The target was the N-terminal MTTase domain of tRNA-2-methylthio-N(6)-dimethylallyladenosine synthase from Protochlamydia amoebophila: KKFFVKTYGCQMNELDSEIMIGQLENRGLTRSHDENDADLLIFNTCSIRDLAERKVMGKLGKLGLTKQSQAIIGVTGCMANAKKDSLFQKLPHIDFVLGTNNIHDLNHVLDEVLA

The starting binder was a 126-residue nanobody: QVQLVESGGGLVQAGGSLRLSCAVSGRTRGLLAMGWFRQAPGKEREFVATIYAVYDITLYADSVKGRFTISRDTAKNMVFLQMNSLKIEDTALYYCAVSKLYDPGRLPTEDDYDYWGQGTQVTVSS

Predicted complex (target, then binder):
């Protein structure tokens, strides 16, 4: 199984992404740099940055219209901690949201999502 | 896309017990938090209890700690609230709510929950 991680925004999100990549590789997944070739897609966002947030919303909207409906889609990071009113109503294909302080639990969250 | 149906409400004397149930159906993948909120007449809806699918972590509002217990049955997609030592102040419409957000390090607010039931009335009499 393959995973894709796209990091938006600040340098702190880059560190969180590296931590998550390590956890996914330890669980036996192989990283893909092509979101269309992955079984797990993680979008790590910073909710403080307007432009980065809009890019994530556009990307997630496009994924909802494509054929990757079998893939598991997660959102992590600062945007994941923000109030969510439009996120799940507009993007129902997102399978889980993981707050910034909980990235070390990623594999346990995946166990629950995949069960 | 997710449906929640609460049951188990009713009239009970102070000091009594009730058990609320919430049946969760539909697209349940990624539901990581399941909880209860309540709203008394003329008041804002307030957090009561939540359970997280990861580690079965539970959190309670201070006003119900030691009296209420939240639990779940994963095989049946059910969430329960056992309410003991009920007080008149517990009278409220009780809502079940679920979320795809995993953030157990803080007390939830209603904005953290994505899907809501219609509520079940609990009335505690003297």
């Amino acid at each position: 199984k393959k995973f894709f991680v796209k990091t938006y925004g600040c340098q702190m999100n880059e560190l969180d992404s590296e931590i998550m990549i390590g956890q996914l590789e330890n669980r036996g997944l192989t990283r893909s740099h092509d979101e269309n070739d992955a079984d797990l897609l993680i979008f790590n966002t910073c909710s403080i940055r307007d432009l980065a947030e809009r890019k994530v919303m556009g990307k997630l909207g496009k994924l909802g219209l494509t054929k990757q409906s079998q893939a598991i889609i997660g959102v992590t990071g600062c945007m994941a901690n923000a109030k969510k009113d439009s996120l799940f109503q507009k993007l129902p294909h997102i399978d889980f949201v993981l707050g910034t302080n909980n990235i070390h639990d990623l594999n346990h969250v995946l166990d629950e999502v995949l069960a | 896309q997710v449906q929640l149906v609460e049951s188990g409400g009713g009239l009970v004397q102070a000091g009594g017990s009730l058990r609320l149930s919430c049946a969760v159906s539909g697209r349940t993948r990624g539901l990581l938090a399941m909880g209860w909120f309540r709203q008394a007449p003329g008041k804002e809806r307030e957090f009561v209890a939540t359970i997280y699918a990861v580690y079965d972590i539970t959190l309670y509002a201070d006003s119900v700690k030691g009296r209420f217990t939240i639990s779940r049955d994963t095989a049946k997609n059910m969430v329960f609230l056992q309410m003991n030592s009920l007080k008149i102040e517990d009278t409220a419409l009780y809502y079940c709510a679920v979320s795809k957000l995993y953030d157990p390090g803080r007390l939830p607010t209603e904005d953290d929950y994505d899907y809501w039931g219609q509520g079940t009335q609990v009335t505690v009499s003297s």

The site centred on a hydrophobic target strand, F96 to L98, flanked by helices and loops carrying nonpolar residues (F88, V109, V113) and charged ones (K83, K84, D85, D95). The nanobody's CDR3 loop ran along the strand, while CDR1 and CDR2 lay against the helix bearing target V109. Numbering is sequential along each chain and follows no antibody scheme.

All structures and binding changes came from a model's assessment of each interface, not from measurement.

## Mutant 1: Y102M

Binder Y102, in CDR3, made backbone hydrogen bonds with target V97 and G99. It also rested against target L98, N102, D105 and V109, and hydrogen-bonded to D105. With methionine in its place, predicted affinity was far lower than that of the parent, meaning the best design so far.

The model could not place this mutant reliably. A flexible methionine probably could not fill the space of a broad, rigid ring.

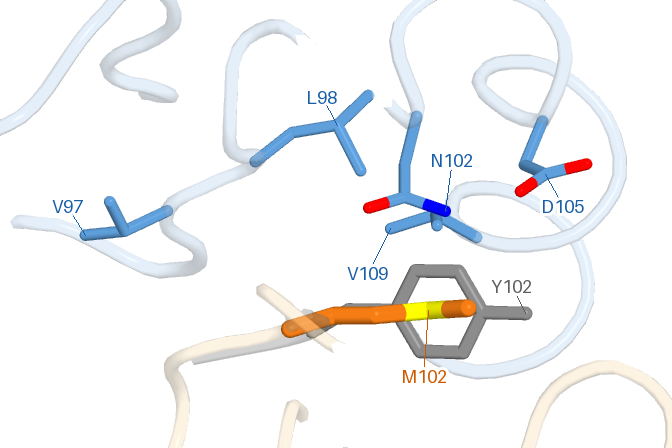
Y102M is shown with target V97, L98, N102, D105 and V109, with the old side chain gray, the new one orange and the target's residues blue. These views use one predicted model apiece and draw its polar contacts as dashes; some don't hold up in repeat predictions, and the text doesn't count them.

## Mutant 2: K100E

Binder K100, also in CDR3, lay against target F88, hydrogen-bonded to the backbone of target I94 and paired its own backbone with target V97. Following K100E, the binder was predicted to hold the target much less tightly.

No dependable binding arrangement emerged. Glutamate is shorter than lysine, cannot donate a hydrogen bond through its charged side chain, and may have been repelled by target D95.

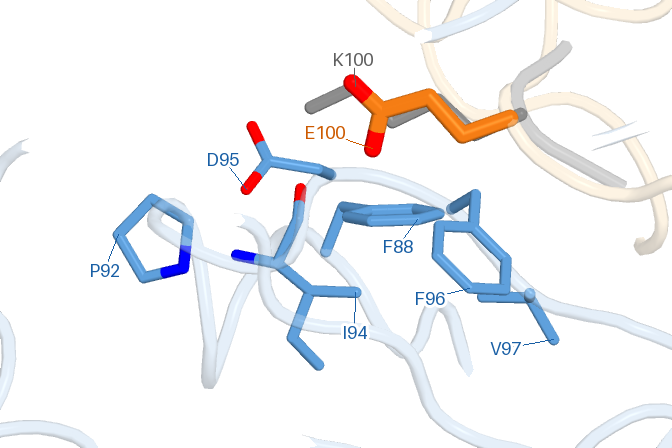
K100E is shown with target F88, I94, D95 and V97.

## Mutant 3: R29Y, G30A, A53I, D114N

In CDR1, R29 formed a salt bridge with target D95 and leaned on target I72 and V113, while G30 grazed target D95 and V113. Binder A53 met target E112, and binder D114 met target F88. Given these four mutations, the mutant was expected to fall short of the parent.

Y29 lost the salt bridge and only skimmed the surface, whereas the other three positions kept their contacts. That made R29Y the likeliest cause, though it was not tested alone.

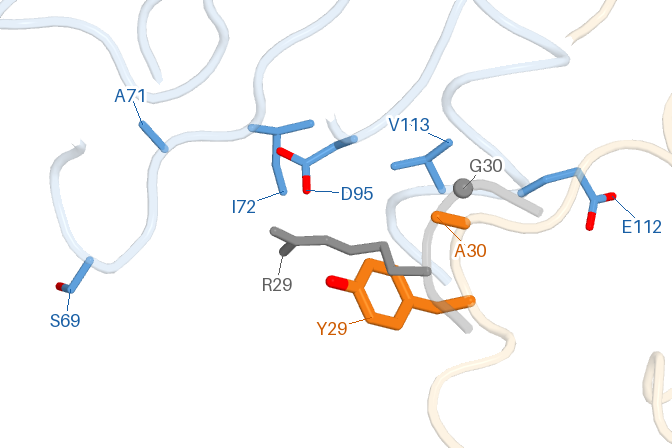
R29Y and G30A are shown with target I72, D95, E112 and V113.

## Mutant 4: R29Y, G30L, Y102G, D112T

This set replaced binder R29, the partner of target D95, and binder Y102, on the target strand. It also changed binder G30 and D112, which brushed target D95 and K83 respectively. The mutant was predicted to lose much of its affinity.

Its position on the target was uncertain. Glycine removes the whole ring at binder position 102 and loosens the backbone, which might have been enough, but the four effects could not be separated.

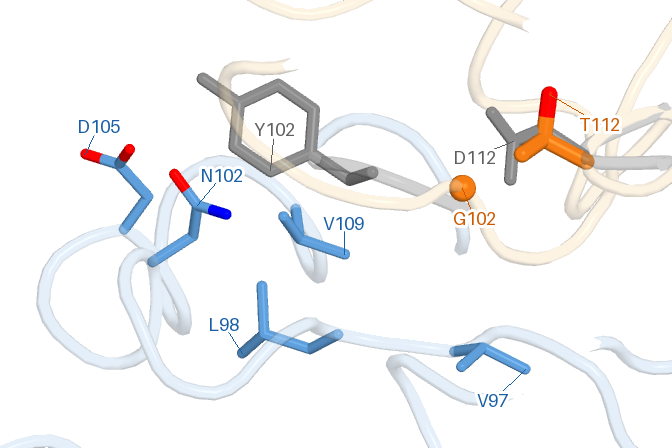
Y102G and D112T are shown with the mutant laid onto the parent's pose, alongside target V97, L98, N102, D105 and V109.

## Mutant 5: R29S, Y55G, K100S, T109D

Binder R29 paired with target D95, and Y55 in CDR2 hydrogen-bonded to target D105 and H108. Binder K100 lay on target F88, and T109 grazed target K83. The mutant's computed affinity was far below the parent's.

The model found no convincing complex. Shrinking three long side chains at once plausibly withdrew support from all three loops.

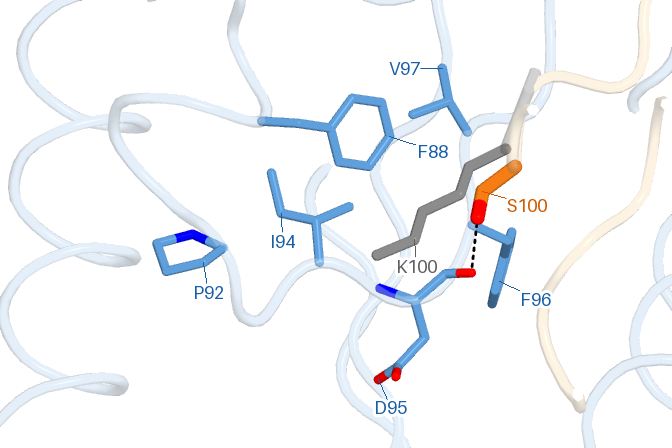
K100S is shown with target F88, I94, D95 and V97.

## Mutant 6: Y55L, D103E, P104V, D114I

Binder Y55 hydrogen-bonded to target D105 and H108. In CDR3, D103 hydrogen-bonded to target N102, P104 brushed that same residue, and D114 sat against target F88. Following these mutations, the binder was predicted to bind more tightly, and it became the parent.

L55 made no lasting contact, E103 rested on target G99, V104 made a backbone hydrogen bond to target N102, and I114 packed against target F88. Target K84 gained packing from binder L101 and a salt bridge with binder D112, although binder R106 brought a like charge near it. Binder Y102 lost its hydrogen bond to target D105, and binder D111 no longer sat near the like charge of target D85.

Isoleucine probably suited the aromatic F88 better than aspartate had, but this mutant alone could not assign credit.

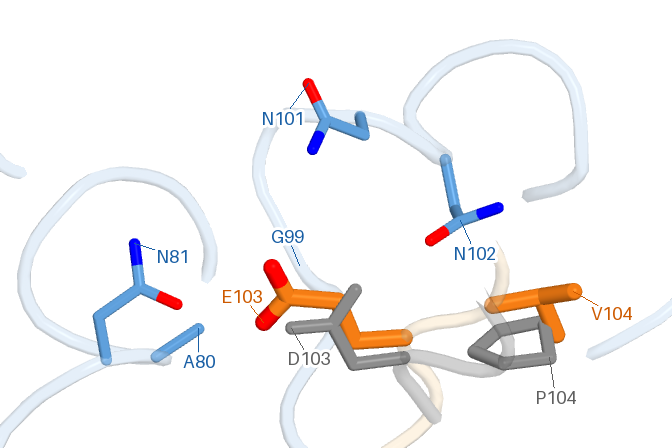
D103E and P104V are shown with target A80, N81, G99 and N102.

## Mutant 7: Y102S

In the new parent, Y102 still paired with the target backbone and nestled among target L98, N102, D105 and V109. Given Y102S, the mutant was expected to fall far short of the parent.

It could not be placed with confidence. Serine keeps a hydroxyl and methionine had kept nonpolar bulk, yet neither sufficed, which suggested that the ring itself mattered.

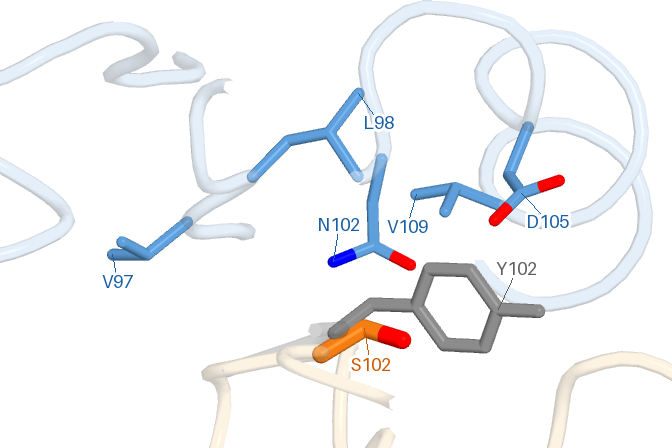
Y102S is shown with target V97, L98, N102, D105 and V109.

## Mutant 8: R29V

Binder R29 still bridged to target D95 and lay across target I72 and V113. The R29V mutant was predicted to lose affinity.

V29 only grazed target V113. Like tyrosine earlier, valine offered no positive charge for target D95, and it apparently lacked the reach to replace arginine's packing.

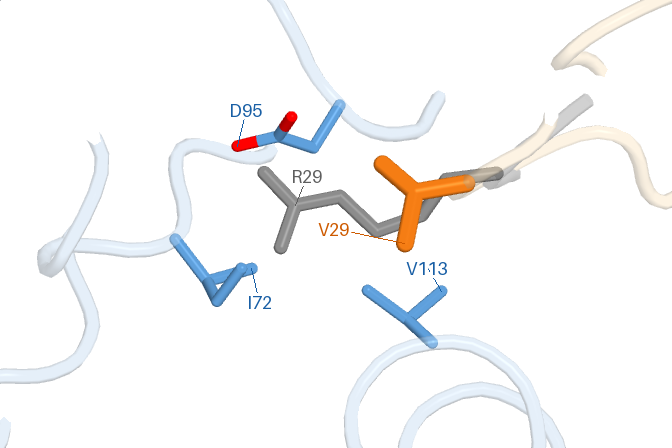
R29V is shown with target I72, D95 and V113.

## Mutant 9: E103Q

Binder E103 rested on target G99. With glutamine there, modelled affinity was higher than the parent's, and the mutation was carried forward.

Q103 kept the same contact. Elsewhere, binder D111 gained packing on target K83 and a backbone hydrogen bond with target K84, and binder R106 no longer sat close to K84. Binder K100 lost its hydrogen bond to target I94. Removing a charge that had no salt-bridge partner, while keeping the side chain's shape, may have let CDR3 settle more favorably.

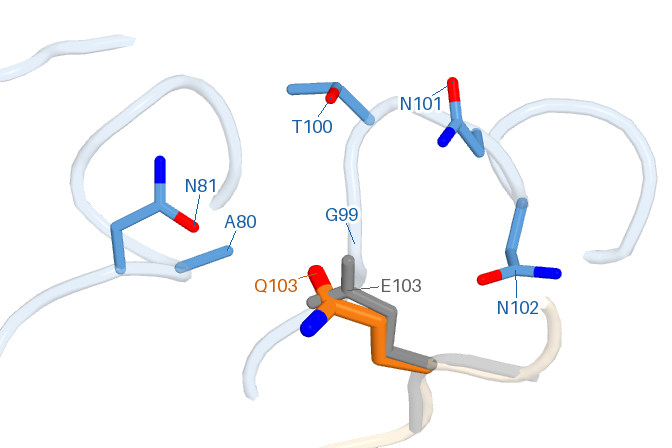
E103Q is shown with target A80, N81, G99 and N102.

## Mutant 10: L32F, V54A, L101S, D112N

Binder L32 touched target V109, V54 touched target H108 and V109, and L101 touched target K84 and V97. Binder D112 held the salt bridge to K84. Following the four mutations, binding was predicted to be much weaker.

No reliable complex was available to inspect. Smaller side chains at binder positions 54 and 101, crowding at 32 and the lost charge at 112 could each have contributed.

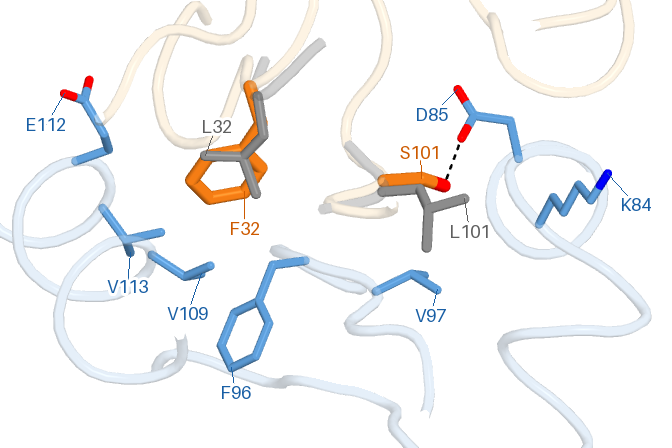
L32F and L101S are shown with target K84, V97 and V109.

## Mutant 11: R29K, V54D, D111N, D112N

Binder R29 paired with target D95, and V54 lay on target H108 and V109. Binder D111 contacted target K83 and K84, and D112 paired with the latter. Given these mutations, the mutant was expected to trail the parent by a wide margin.

Its placement was unresolved. Plausibly, it suffered from putting a charge against nonpolar target V109 while removing two acids beside the target's lysines.

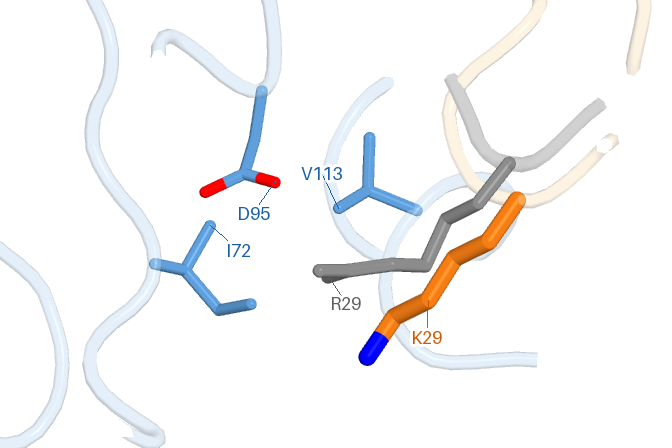
R29K is shown with target I72, D95 and V113.

## Mutant 12: G30I

Binder G30 made only glancing contact with target D95 and V113. The G30I mutant was predicted to lose a great deal of affinity.

I30 just brushed target D95, but CDR3 contacts changed. Binder D111 lost its hold on target K83 and K84, I114 lost the packing it had on K84 in the parent, and R106 approached that lysine again. Binder K100 regained its bond to target I94. The local contacts did not explain so large a loss; perhaps a branched residue distorted CDR1 and shifted the binder.

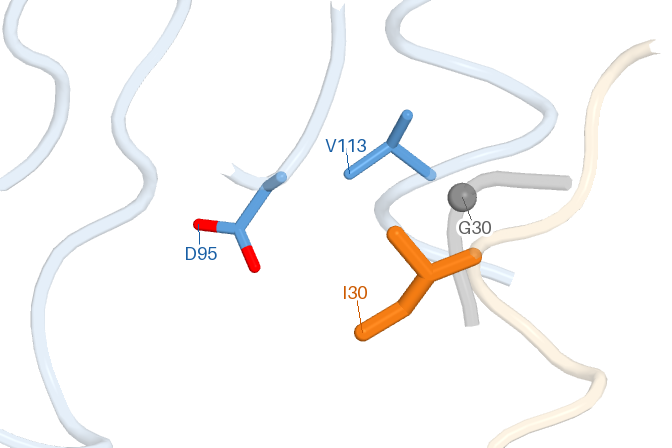
G30I is shown with target D95 and V113.

## Mutant 13: V54I, Y102F, R106F, I114T

Binder V54 lay on target H108 and V109, Y102 sat along the target strand, R106 grazed target A80 and N81, and I114 packed against target K84 and F88. The mutant's predicted affinity was far lower than the parent's.

The model gave no trustworthy arrangement. Keeping a ring at binder position 102 was not enough here, but the missing hydroxyl could not be singled out. The smaller, more polar T114 was another suspect.

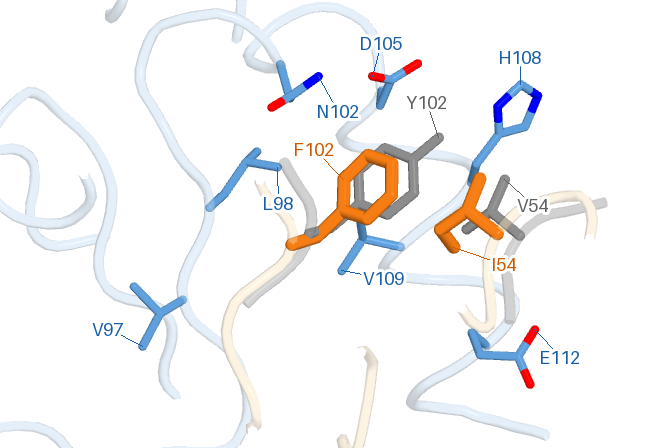
Y102F and V54I are shown with target L98, N102, D105, H108 and V109.

## Mutant 14: I114D

This mutation returned binder I114, which lay against target K84 and F88, to the starting aspartate. Following I114D, the binder was predicted to bind far less tightly.

D114 still touched target F88 but no longer packed on K84, and binder D111 lost its backbone bond to that lysine. New contacts from binder L32 to target E112 and from binder K100 to target I94 did not compensate. The reversal isolated the value of isoleucine in this parent, probably as a nonpolar partner for the phenyl ring and the lysine's hydrocarbon stem.

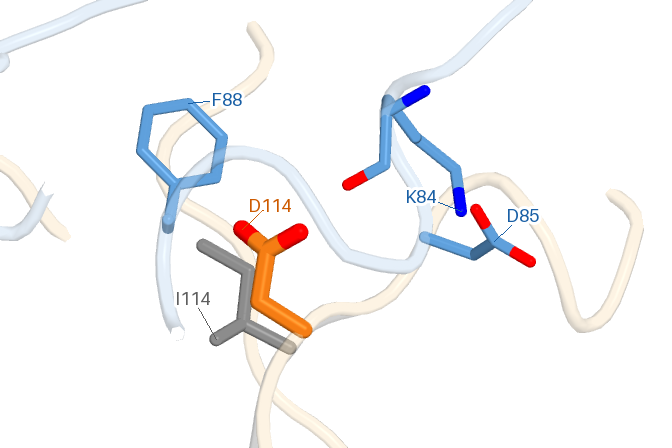
I114D is shown with target K84, D85 and F88.

## Mutant 15: K100S, R106Y, D112Q, Y113S

Binder K100 contacted target F88 and V97, and D112 paired with target K84. Binder R106 skimmed target A80 and N81, as Y113 did target K84 and D85. Given these mutations, the mutant was expected to bind far more weakly than the parent.

It could not be positioned reliably. Losing the packing of binder K100 and the charge of binder D112 was a reasonable, though unproven, explanation.

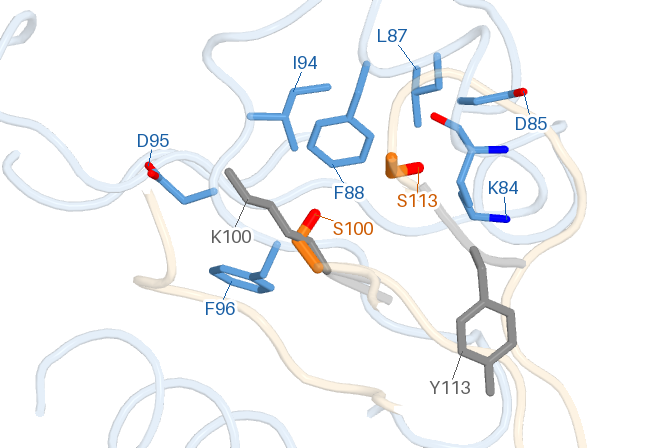
K100S and Y113S are shown with the mutant laid onto the parent's pose, alongside target K84, D85, F88 and I94.

## What the predictions favored

The best design was mutant 9, which carried Y55L, D103Q, P104V and D114I and was predicted to bind far better than the start, with a confidently modelled interface: QVQLVESGGGLVQAGGSLRLSCAVSGRTRGLLAMGWFRQAPGKEREFVATIYAVLDITLYADSVKGRFTISRDTAKNMVFLQMNSLKIEDTALYYCAVSKLYQVGRLPTEDDYIYWGQGTQVTVSS

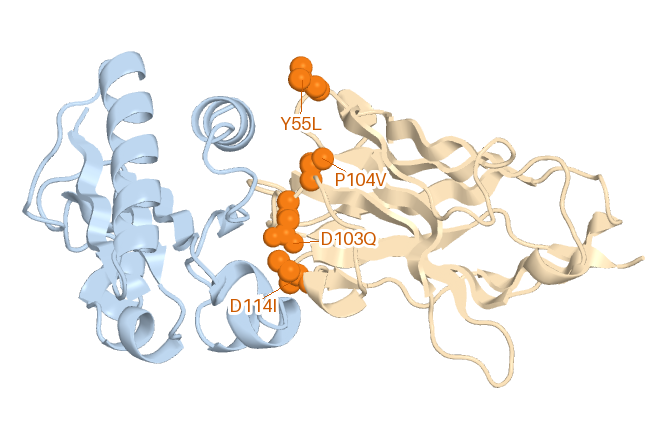
The final complex is shown with the target pale blue, the binder pale orange and the side chains that differ from the start as orange spheres.

The predictions favored a CDR3 whose backbone paired with target V97 and G99. Along that stretch they preferred lysine at binder position 100, against target F88, and tyrosine at 102, against target L98 and V109. Neutral glutamine did better than glutamate at 103, and nonpolar isoleucine did far better than aspartate at 114. In CDR1, they favored arginine at 29 to reach target D95, and glycine over isoleucine at 30.

The best design also kept nonpolar L32, V54 and L101, and acidic D111 and D112 beside the target's lysines, although these were changed only in groups. The hydrogen bonds of binder Y55 were dispensable in at least one combination.

The predictions argued against removing the ring at binder position 102, putting an acid at 100 or 114, giving up the salt bridge at 29, or adding a bulky side chain at 30.